# Mutating a minibinder against an Enterococcus GyrI-like protein

The target is a GyrI-like small molecule binding domain-containing protein from Enterococcus.

Target sequence: MKIYTIQRRDFLTYTDSQGFIIPKRDPEYSIFTDDEEGENCLWALEWMKRQFIKRLDIPLDRDLIWVWPDIYAYLSEKSDIDFSRHALFTFEVPAAHYKKMILWSNFISWHEVLNRLWEGATDVGERYEEIFQLKRHEKPGTIQGITTRLHKDWIKRVT

Starting binder: MDYENMSYKEAAKEARRLLKKARKADGEERIKILKEAKKAVKQAYSYYMTEPVNALRHEIKKLLQ

A model of the two together, with the target as the first chain:
Amino acid sequence: MKIYTIQRRDFLTYTDSQGFIIPKRDPEYSIFTDDEEGENCLWALEWMKRQFIKRLDIPLDRDLIWVWPDIYAYLSEKSDIDFSRHALFTFEVPAAHYKKMILWSNFISWHEVLNRLWEGATDVGERYEEIFQLKRHEKPGTIQGITTRLHKDWIKRVT
Amino acid sequence: MDYENMSYKEAAKEARRLLKKARKADGEERIKILKEAKKAVKQAYSYYMTEPVNALRHEIKKLLQ
Repeated sequence: MKIYTIQRRDFLTYTDSQGFIIPKRDPEYSIFTDDEEGENCLWALEWMKRQFIKRLDIPLDRDLIWVWPDIYAYLSEKSDIDFSRHALFTFEVPAAHYKKMILWSNFISWHEVLNRLWEGATDVGERYEEIFQLKRHEKPGTIQGITTRLHKDWIKRVT
Repeated sequence: MDYENMSYKEAAKEARRLLKKARKADGEERIKILKEAKKAVKQAYSYYMTEPVNALRHEIKKLLQ
């Protein structure tokens, strides 16, 4: 099963003893603690981490890796990105991993929640559940995933 | 504005500030502000493409359509 992720060009450099990639922590989430809107956004990111633990029954022992299953969604959404420091990584993952170790969600609904919190919204509760209601979305290219485990040997291409 | 010299934190905050300002503006002024927000968010994601920065990028792109 192919999945795609945009990461820093050194993404494959650091792995655990079993060959699983250890992503660098994003050190700059602190930019969102200076005001209430930023704190709400960080709360939403922490909420998503709690959903990963709850829905997959997997301990969250390292930072999340955000992935995409559909290259056409990638080409449509990411066509304006300047890849000076980042690259597109293509992985071929085992089918069992794709189904059991990745939490799938709708990225448009997720981004709507984040942007409403940035604008000062304090109640987005029902919208949080919509993130996981994948069968109700009209555009197949709106699916994103999160995982803590990608093996470096599953890499197929760096573009 | 000199976005090249902004840190990740400065660029992300400026992009957010400009996006808020654009939502209160209309017509050509709104588009002008959104184009500046696009420059700011591009500087931010040249360092790190975090989910908060990607959400800003996506919203600015959507509003410029």

Every structure here, and every gain, loss or lack of effect, is computed rather than measured.

## The central contacts and helix 2

Q: What do the binder mutations Tyr47Asn, Glu51Lys and Lys61Ala do? Tyr47 contacts target Arg8 and Arg85, Glu51 meets target Trp66 and His111, and Lys61 only grazes the surface.

A: Predicted binding is reduced, and the starting design remains the incumbent, the best so far. No reliable pose emerges. Lysine may fit poorly beside those target rings, but the mutations cannot be separated.

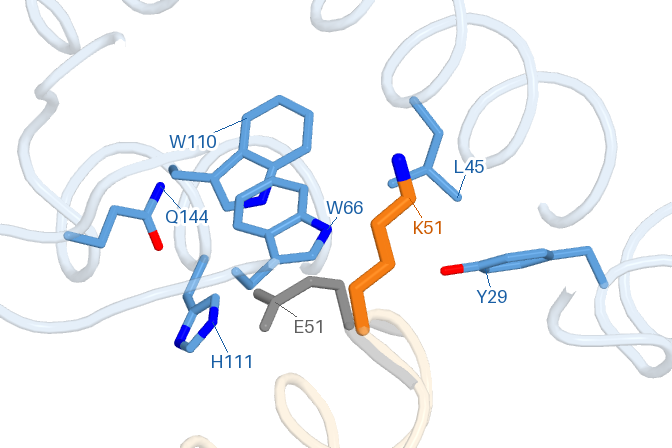
Glu51Lys, overlaid on the earlier pose, with the old side chain gray, the new orange, and target residues including Trp66 and His111 blue. Only one of the repeated predictions is pictured each time, with dashes for its possible hydrogen bonds; the text follows the consensus of the predictions, so the two can differ.

Q: What about Lys9Ile, Lys42Pro and Pro52Leu? Lys9 pairs with target Asp34, Lys42 touches target Asp82, and Pro52 nestles among target Tyr29, Phe32, Cys41, Leu45 and Trp118.

A: The variant is predicted to be harmful and cannot be placed with confidence. Leucine may crowd the pocket, or proline may distort helix 2.

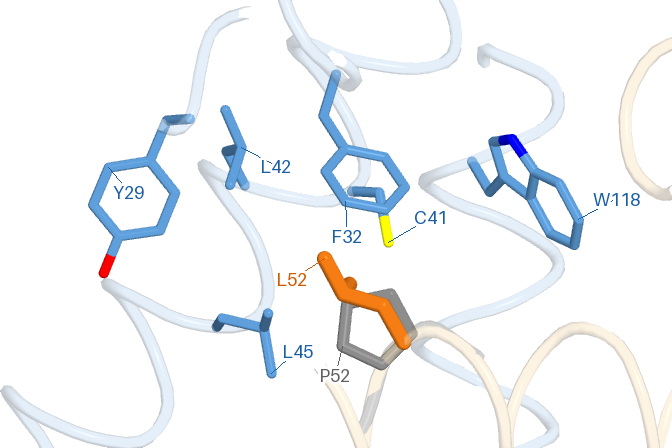
Pro52Leu among target Tyr29, Phe32, Leu45 and Trp118.

Q: How do Lys38Tyr, Tyr45Met and Arg57Ile fare? Lys38 has no steady partner, Tyr45 contacts target Asp80 and Ile81, and Arg57 pairs with target Glu77 and Asp80, near Lys78.

A: Predicted binding is improved, making this the incumbent. Tyr38 hydrogen-bonds to target Asp80, Met45 rests against Asp80 and Ile81, and Ile57 makes no lasting contact. The new helix 2 contact may outweigh the lost salt bridges.

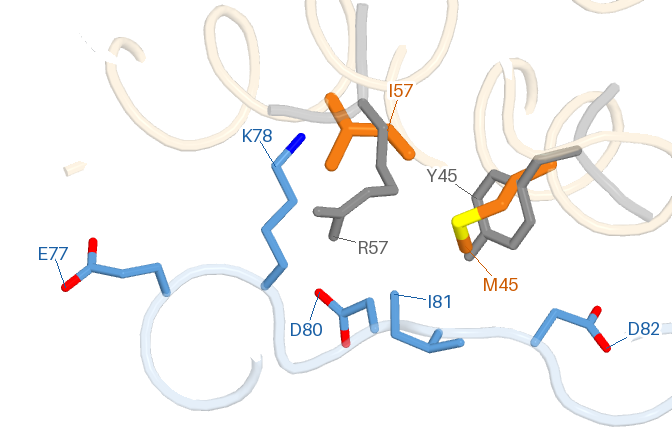
Tyr45Met and Arg57Ile near target Glu77, Asp80 and Ile81.

Q: What follows from Arg23Lys, Tyr38Phe and Pro52Leu? Arg23 pairs with target Glu119, Tyr38 bonds to target Asp80, and Pro52 occupies its hydrophobic pocket.

A: Predicted affinity is much lower, with no dependable pose. Phenylalanine lacks tyrosine's hydroxyl, but a second setback involving Pro52Leu suggests that the pocket prefers compact proline.

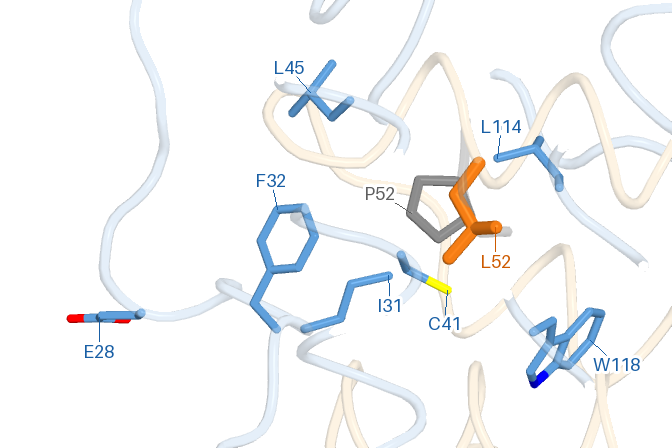
Pro52Leu beside target Phe32, Cys41, Leu45 and Trp118.

Q: And Arg23Lys with Tyr48Arg and Glu51Ser? Arg23 meets target Glu119, Tyr48 lies against target Arg8, and Glu51 hydrogen-bonds to target Trp110 and His111.

A: These are predicted to destabilize the complex greatly. The binder's placement is uncertain, so contacts offer no explanation, though Arg48 might repel target Arg8.

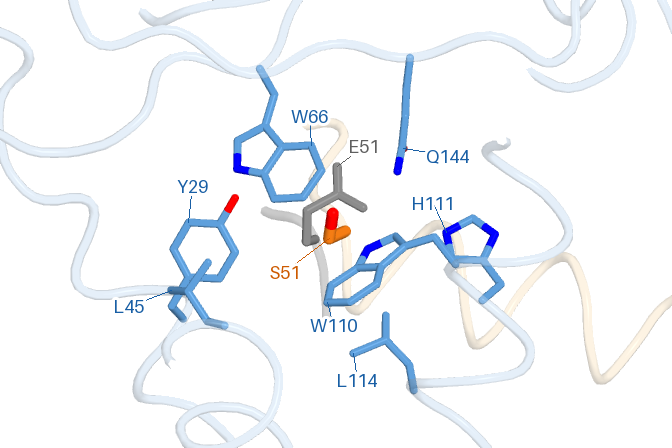
Glu51Ser near target Trp66, Trp110 and His111.

## Helix 3 and the preceding loop

Q: What if Glu51Ser comes with Ile57Arg and His58Phe? Glu51 contacts target Trp66, Trp110 and His111, Ile57 lacks a partner, and His58 touches target Ile108 and His111.

A: This combination is predicted to be beneficial and becomes the incumbent. Ser51 keeps target Trp66 and Trp110 while its backbone bonds to Glu28. Arg57 regains target Asp80, and Phe58 meets target Tyr74, Phe107 and His111, an aromatic patch that plausibly suits a nonpolar ring.

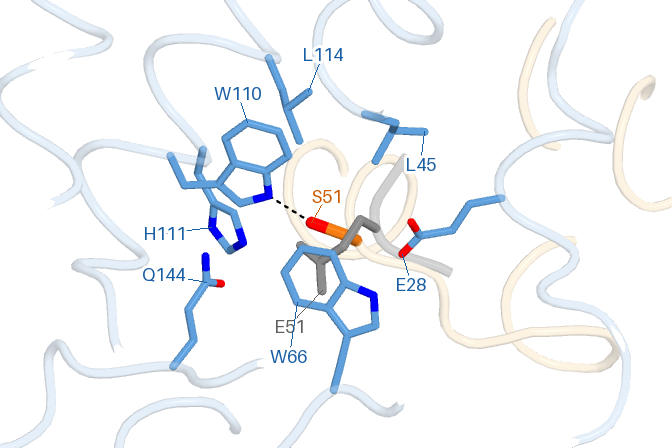
Glu51Ser with target Glu28, Trp66 and Trp110.

Q: Where do Gln43Val, Met49Ile and Ala55Ser lead? Gln43 makes no steady contact, Met49 touches target Ile6 and Ile81, and Ala55 meets target His111, Leu114 and Asn115.

A: Predicted affinity is higher, and all three are carried forward. Ile49 adds target His86, Ser55 hydrogen-bonds to target His111, and Val43 stays unengaged. Snugger loop packing and a small polar group could both contribute.

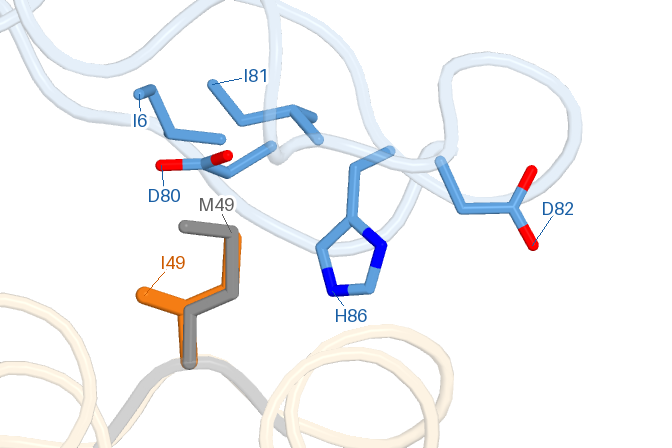
Met49Ile among target Ile6, Ile81 and His86.

## Helix 1 and the target's acidic edge

Q: What happens with Arg16Glu, Arg23Lys and Glu59Ala? Arg16 contacts target Asp35 and Trp118, Arg23 target Asn115 and Glu119, and Glu59 target His111 and Asn115.

A: Predicted binding is sharply reduced. The binder shifts, Glu16 touches target Phe32, and binder Lys9 and Lys13 lose target Asp34. Lys23 keeps its salt bridge, while Ala59 makes little contact. A negative charge facing this acidic stretch is a likely cause.

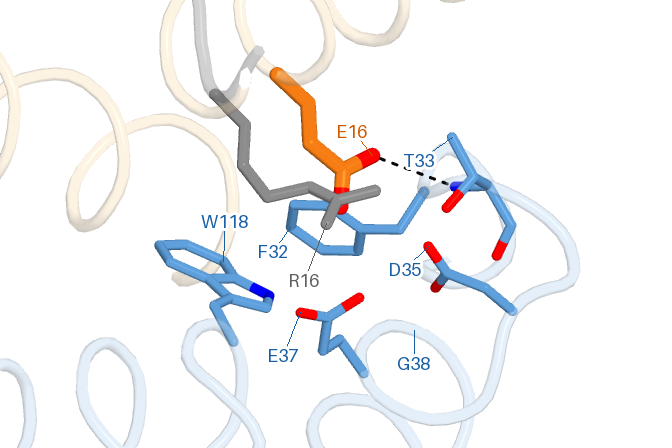
Arg16Glu near target Phe32, Asp35 and Trp118.

Q: How about Tyr8Phe, Lys20Glu and Tyr47Leu? Tyr8 touches target Ile31, Lys20 pairs with target Glu37, and the Tyr47 backbone bonds to target Arg8.

A: The variant is predicted to be strongly deleterious. Phe8 and Leu47 preserve those contacts, whereas Glu20 loses the salt bridge, which points toward the charge reversal without proving it responsible.

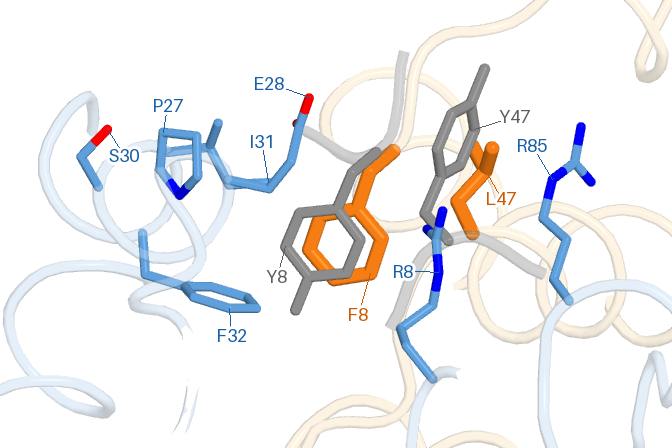
Tyr8Phe and Tyr47Leu with target Ile31, Arg8 and Arg85.

Q: What comes of Lys20Val, Phe58Ser and Glu59Met? Lys20 pairs with target Glu37, Phe58 covers target Phe107, Ile108 and His111, and Glu59 hydrogen-bonds to that histidine.

A: Predicted affinity is far lower. Val20 has no partner, Ser58 hardly reaches target His111, and Met59 retains only target Asn115. Losing a salt bridge, aromatic packing and hydrogen bonding together probably explains it.

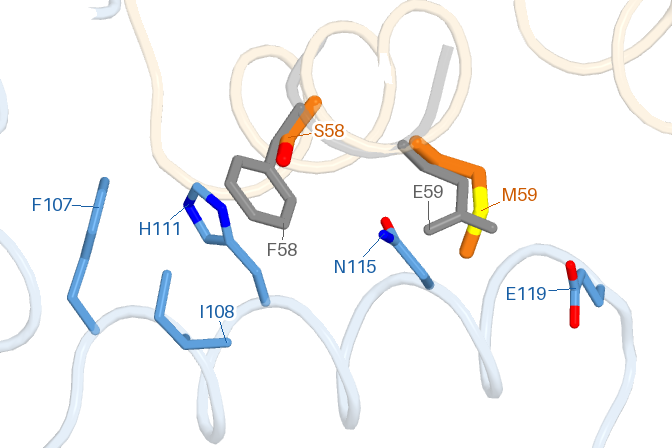
Glu59Met and Phe58Ser beside target Phe107, His111 and Asn115.

## Around binder positions 54 and 55

Q: What is the effect of Asn5Lys, Thr50Asp and Asn54Arg? Asn5 has no steady contact, Thr50 touches target Glu28, and Asn54 skims target Glu77 and Phe107.

A: Predicted binding is essentially unchanged, so the incumbent stays. Asp50 bonds to target Tyr29, and Arg54 pairs with target Glu77 while touching Trp68 and Phe107. However, helix 1 loses its bridges to target Asp34 and Asp35, perhaps cancelling the gains.

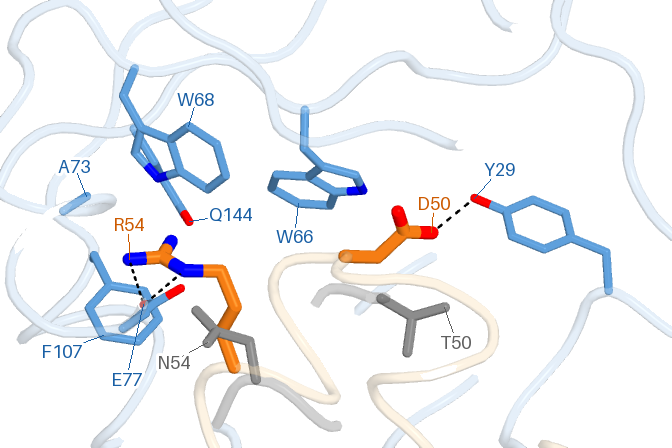
Asn54Arg and Thr50Asp near target Tyr29, Trp68 and Glu77.

Q: How do Arg16Ala, Met45Ile and Ser55Asp compare? Arg16 pairs with target Asp35, Met45 touches target Asp80, and Ser55 meets target His111 and Leu114.

A: They are predicted to be very harmful. Ala16 cannot form the salt bridge, and Ile45 makes only glancing contact. Asp55 keeps both partners, though a charge beside target Leu114 may be costly.

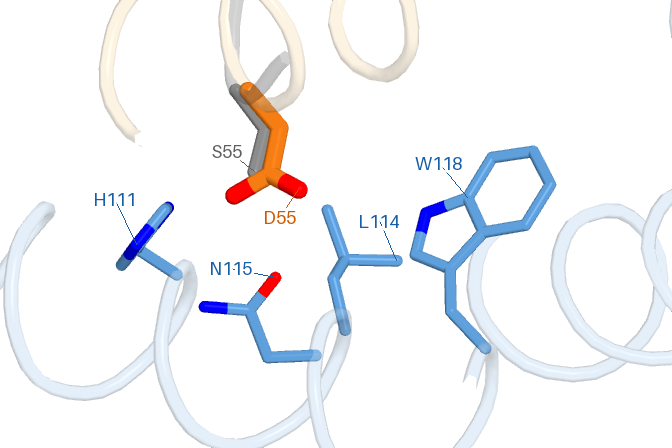
Ser55Asp beside target His111 and Leu114.

Q: What of Met45Arg, Tyr47Glu and Ser55Thr? Their incumbent residues contact, respectively, target Asp80, Arg8, and His111 with Leu114.

A: Predicted binding is reduced, despite new bridges from Arg45 to target Glu77 and Glu47 to target Arg85. Thr55 loses the backbone bond to target His111, and binder Ile49 leaves target Ile81. Added charge pairs apparently cannot replace a close fit.

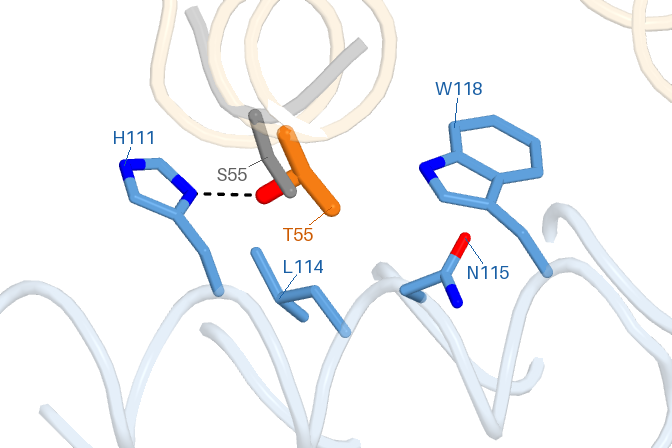
Ser55Thr against target His111, Leu114 and Asn115.

Q: What do Asp26Thr, Ser51Glu and Asn54Arg bring? Asp26 has no steady partner, Ser51 contacts target Glu28, Trp66 and Trp110, and Asn54 grazes target Glu77.

A: The set is predicted to destabilize the complex. Arg54 again pairs with target Glu77, but Glu51 lacks the backbone bond to target Glu28, suggesting that the smaller serine fits better.

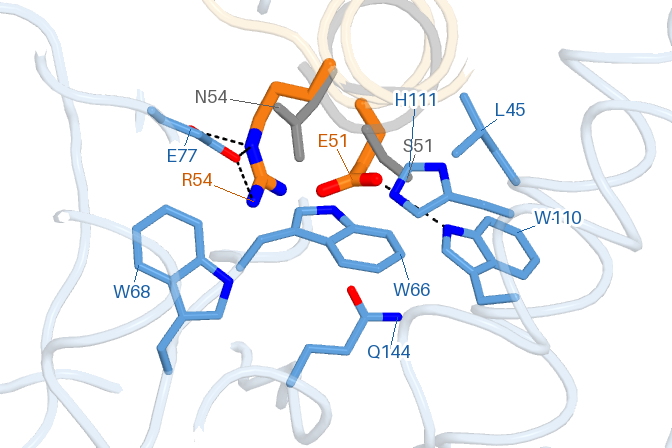
Ser51Glu and Asn54Arg with target Trp66, Glu77 and Trp110.

## Around target Asp80

Q: What results from Arg23Lys, Arg57Glu and Lys61Glu? Arg23 contacts target Asn115 and Glu119, Arg57 bridges to target Glu77 and Asp80, and Lys61 shares that aspartate.

A: Predicted affinity is lower. Lys23 keeps its partners and Glu57 finds target Lys78, but the bridges to both acids disappear. This patch seems to prefer positive neighbors.

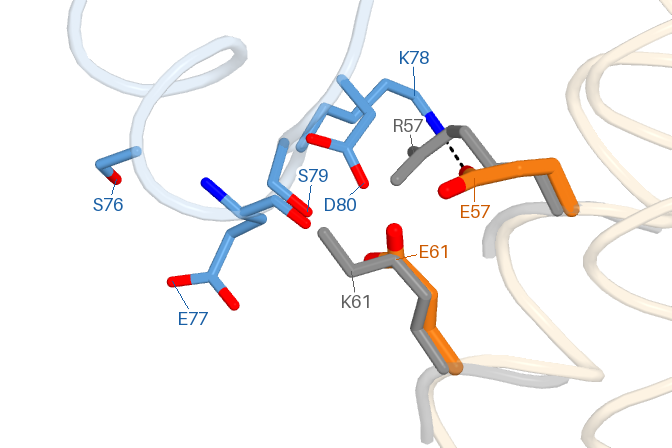
Arg57Glu and Lys61Glu near target Glu77, Lys78 and Asp80.

Q: And Lys42Glu, Tyr48Trp and Leu56Ile? Lys42 brushes target Ser79 and Asp80, Tyr48 touches target Pro27, and Leu56 rests on target Trp118.

A: This variant is predicted to be highly deleterious. Trp48 adds target Arg8 and Ile56 keeps its partner, but Glu42 sits near target Asp80, which binder Met45 no longer touches. Repulsion is plausible, though the altered shapes may also matter.

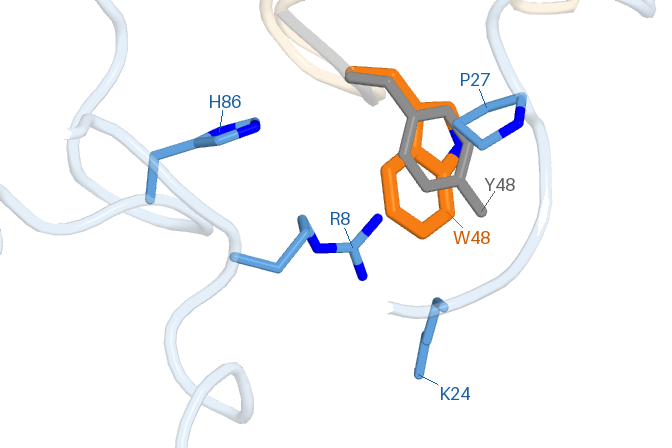
Tyr48Trp beside target Arg8 and Pro27.

## The whole interface

The best design carries Lys38Tyr, Gln43Val, Tyr45Met, Met49Ile, Glu51Ser, Ala55Ser and His58Phe, with Arg57 restored. Its predicted binding is greatly improved over the start, and its interface is modelled with confidence.

Final binder: MDYENMSYKEAAKEARRLLKKARKADGEERIKILKEAYKAVKVAMSYYITSPVNSLRFEIKKLLQ

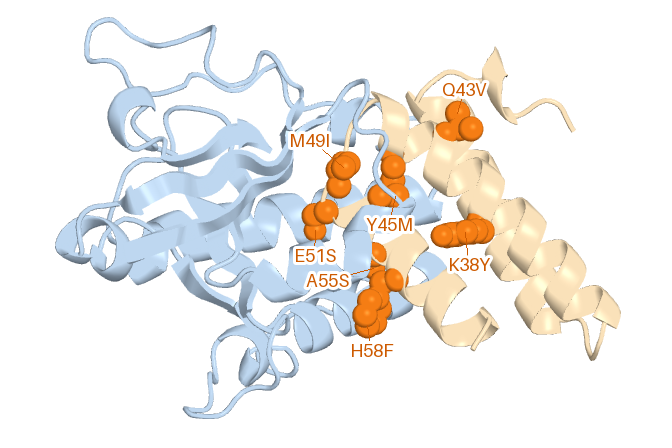
The final complex, with the target pale blue, the binder pale orange and side chains that differ from the start as orange spheres.

Because mutations always come in groups, preferences at single positions are inferences. The predictions favor a compact center on the binder: Pro52 against target Phe32, Leu45 and Trp118, flanked by small hydrogen-bonding serines at binder positions 51 and 55. Around it, they favor nonpolar packing from Met45, Ile49 and Leu56, an aromatic ring at 58, and Tyr38 bonding to target Asp80.

They also favor positive side chains at binder positions 9, 13, 16, 20 and 23, facing target Asp34, Asp35, Glu37 and Glu119, and at 57 and 61, facing target Asp80. They argue against acids at binder positions 16, 20, 42, 55, 57 and 61, leucine at 52, a small residue at 58, and new salt bridges gained at the expense of existing packing.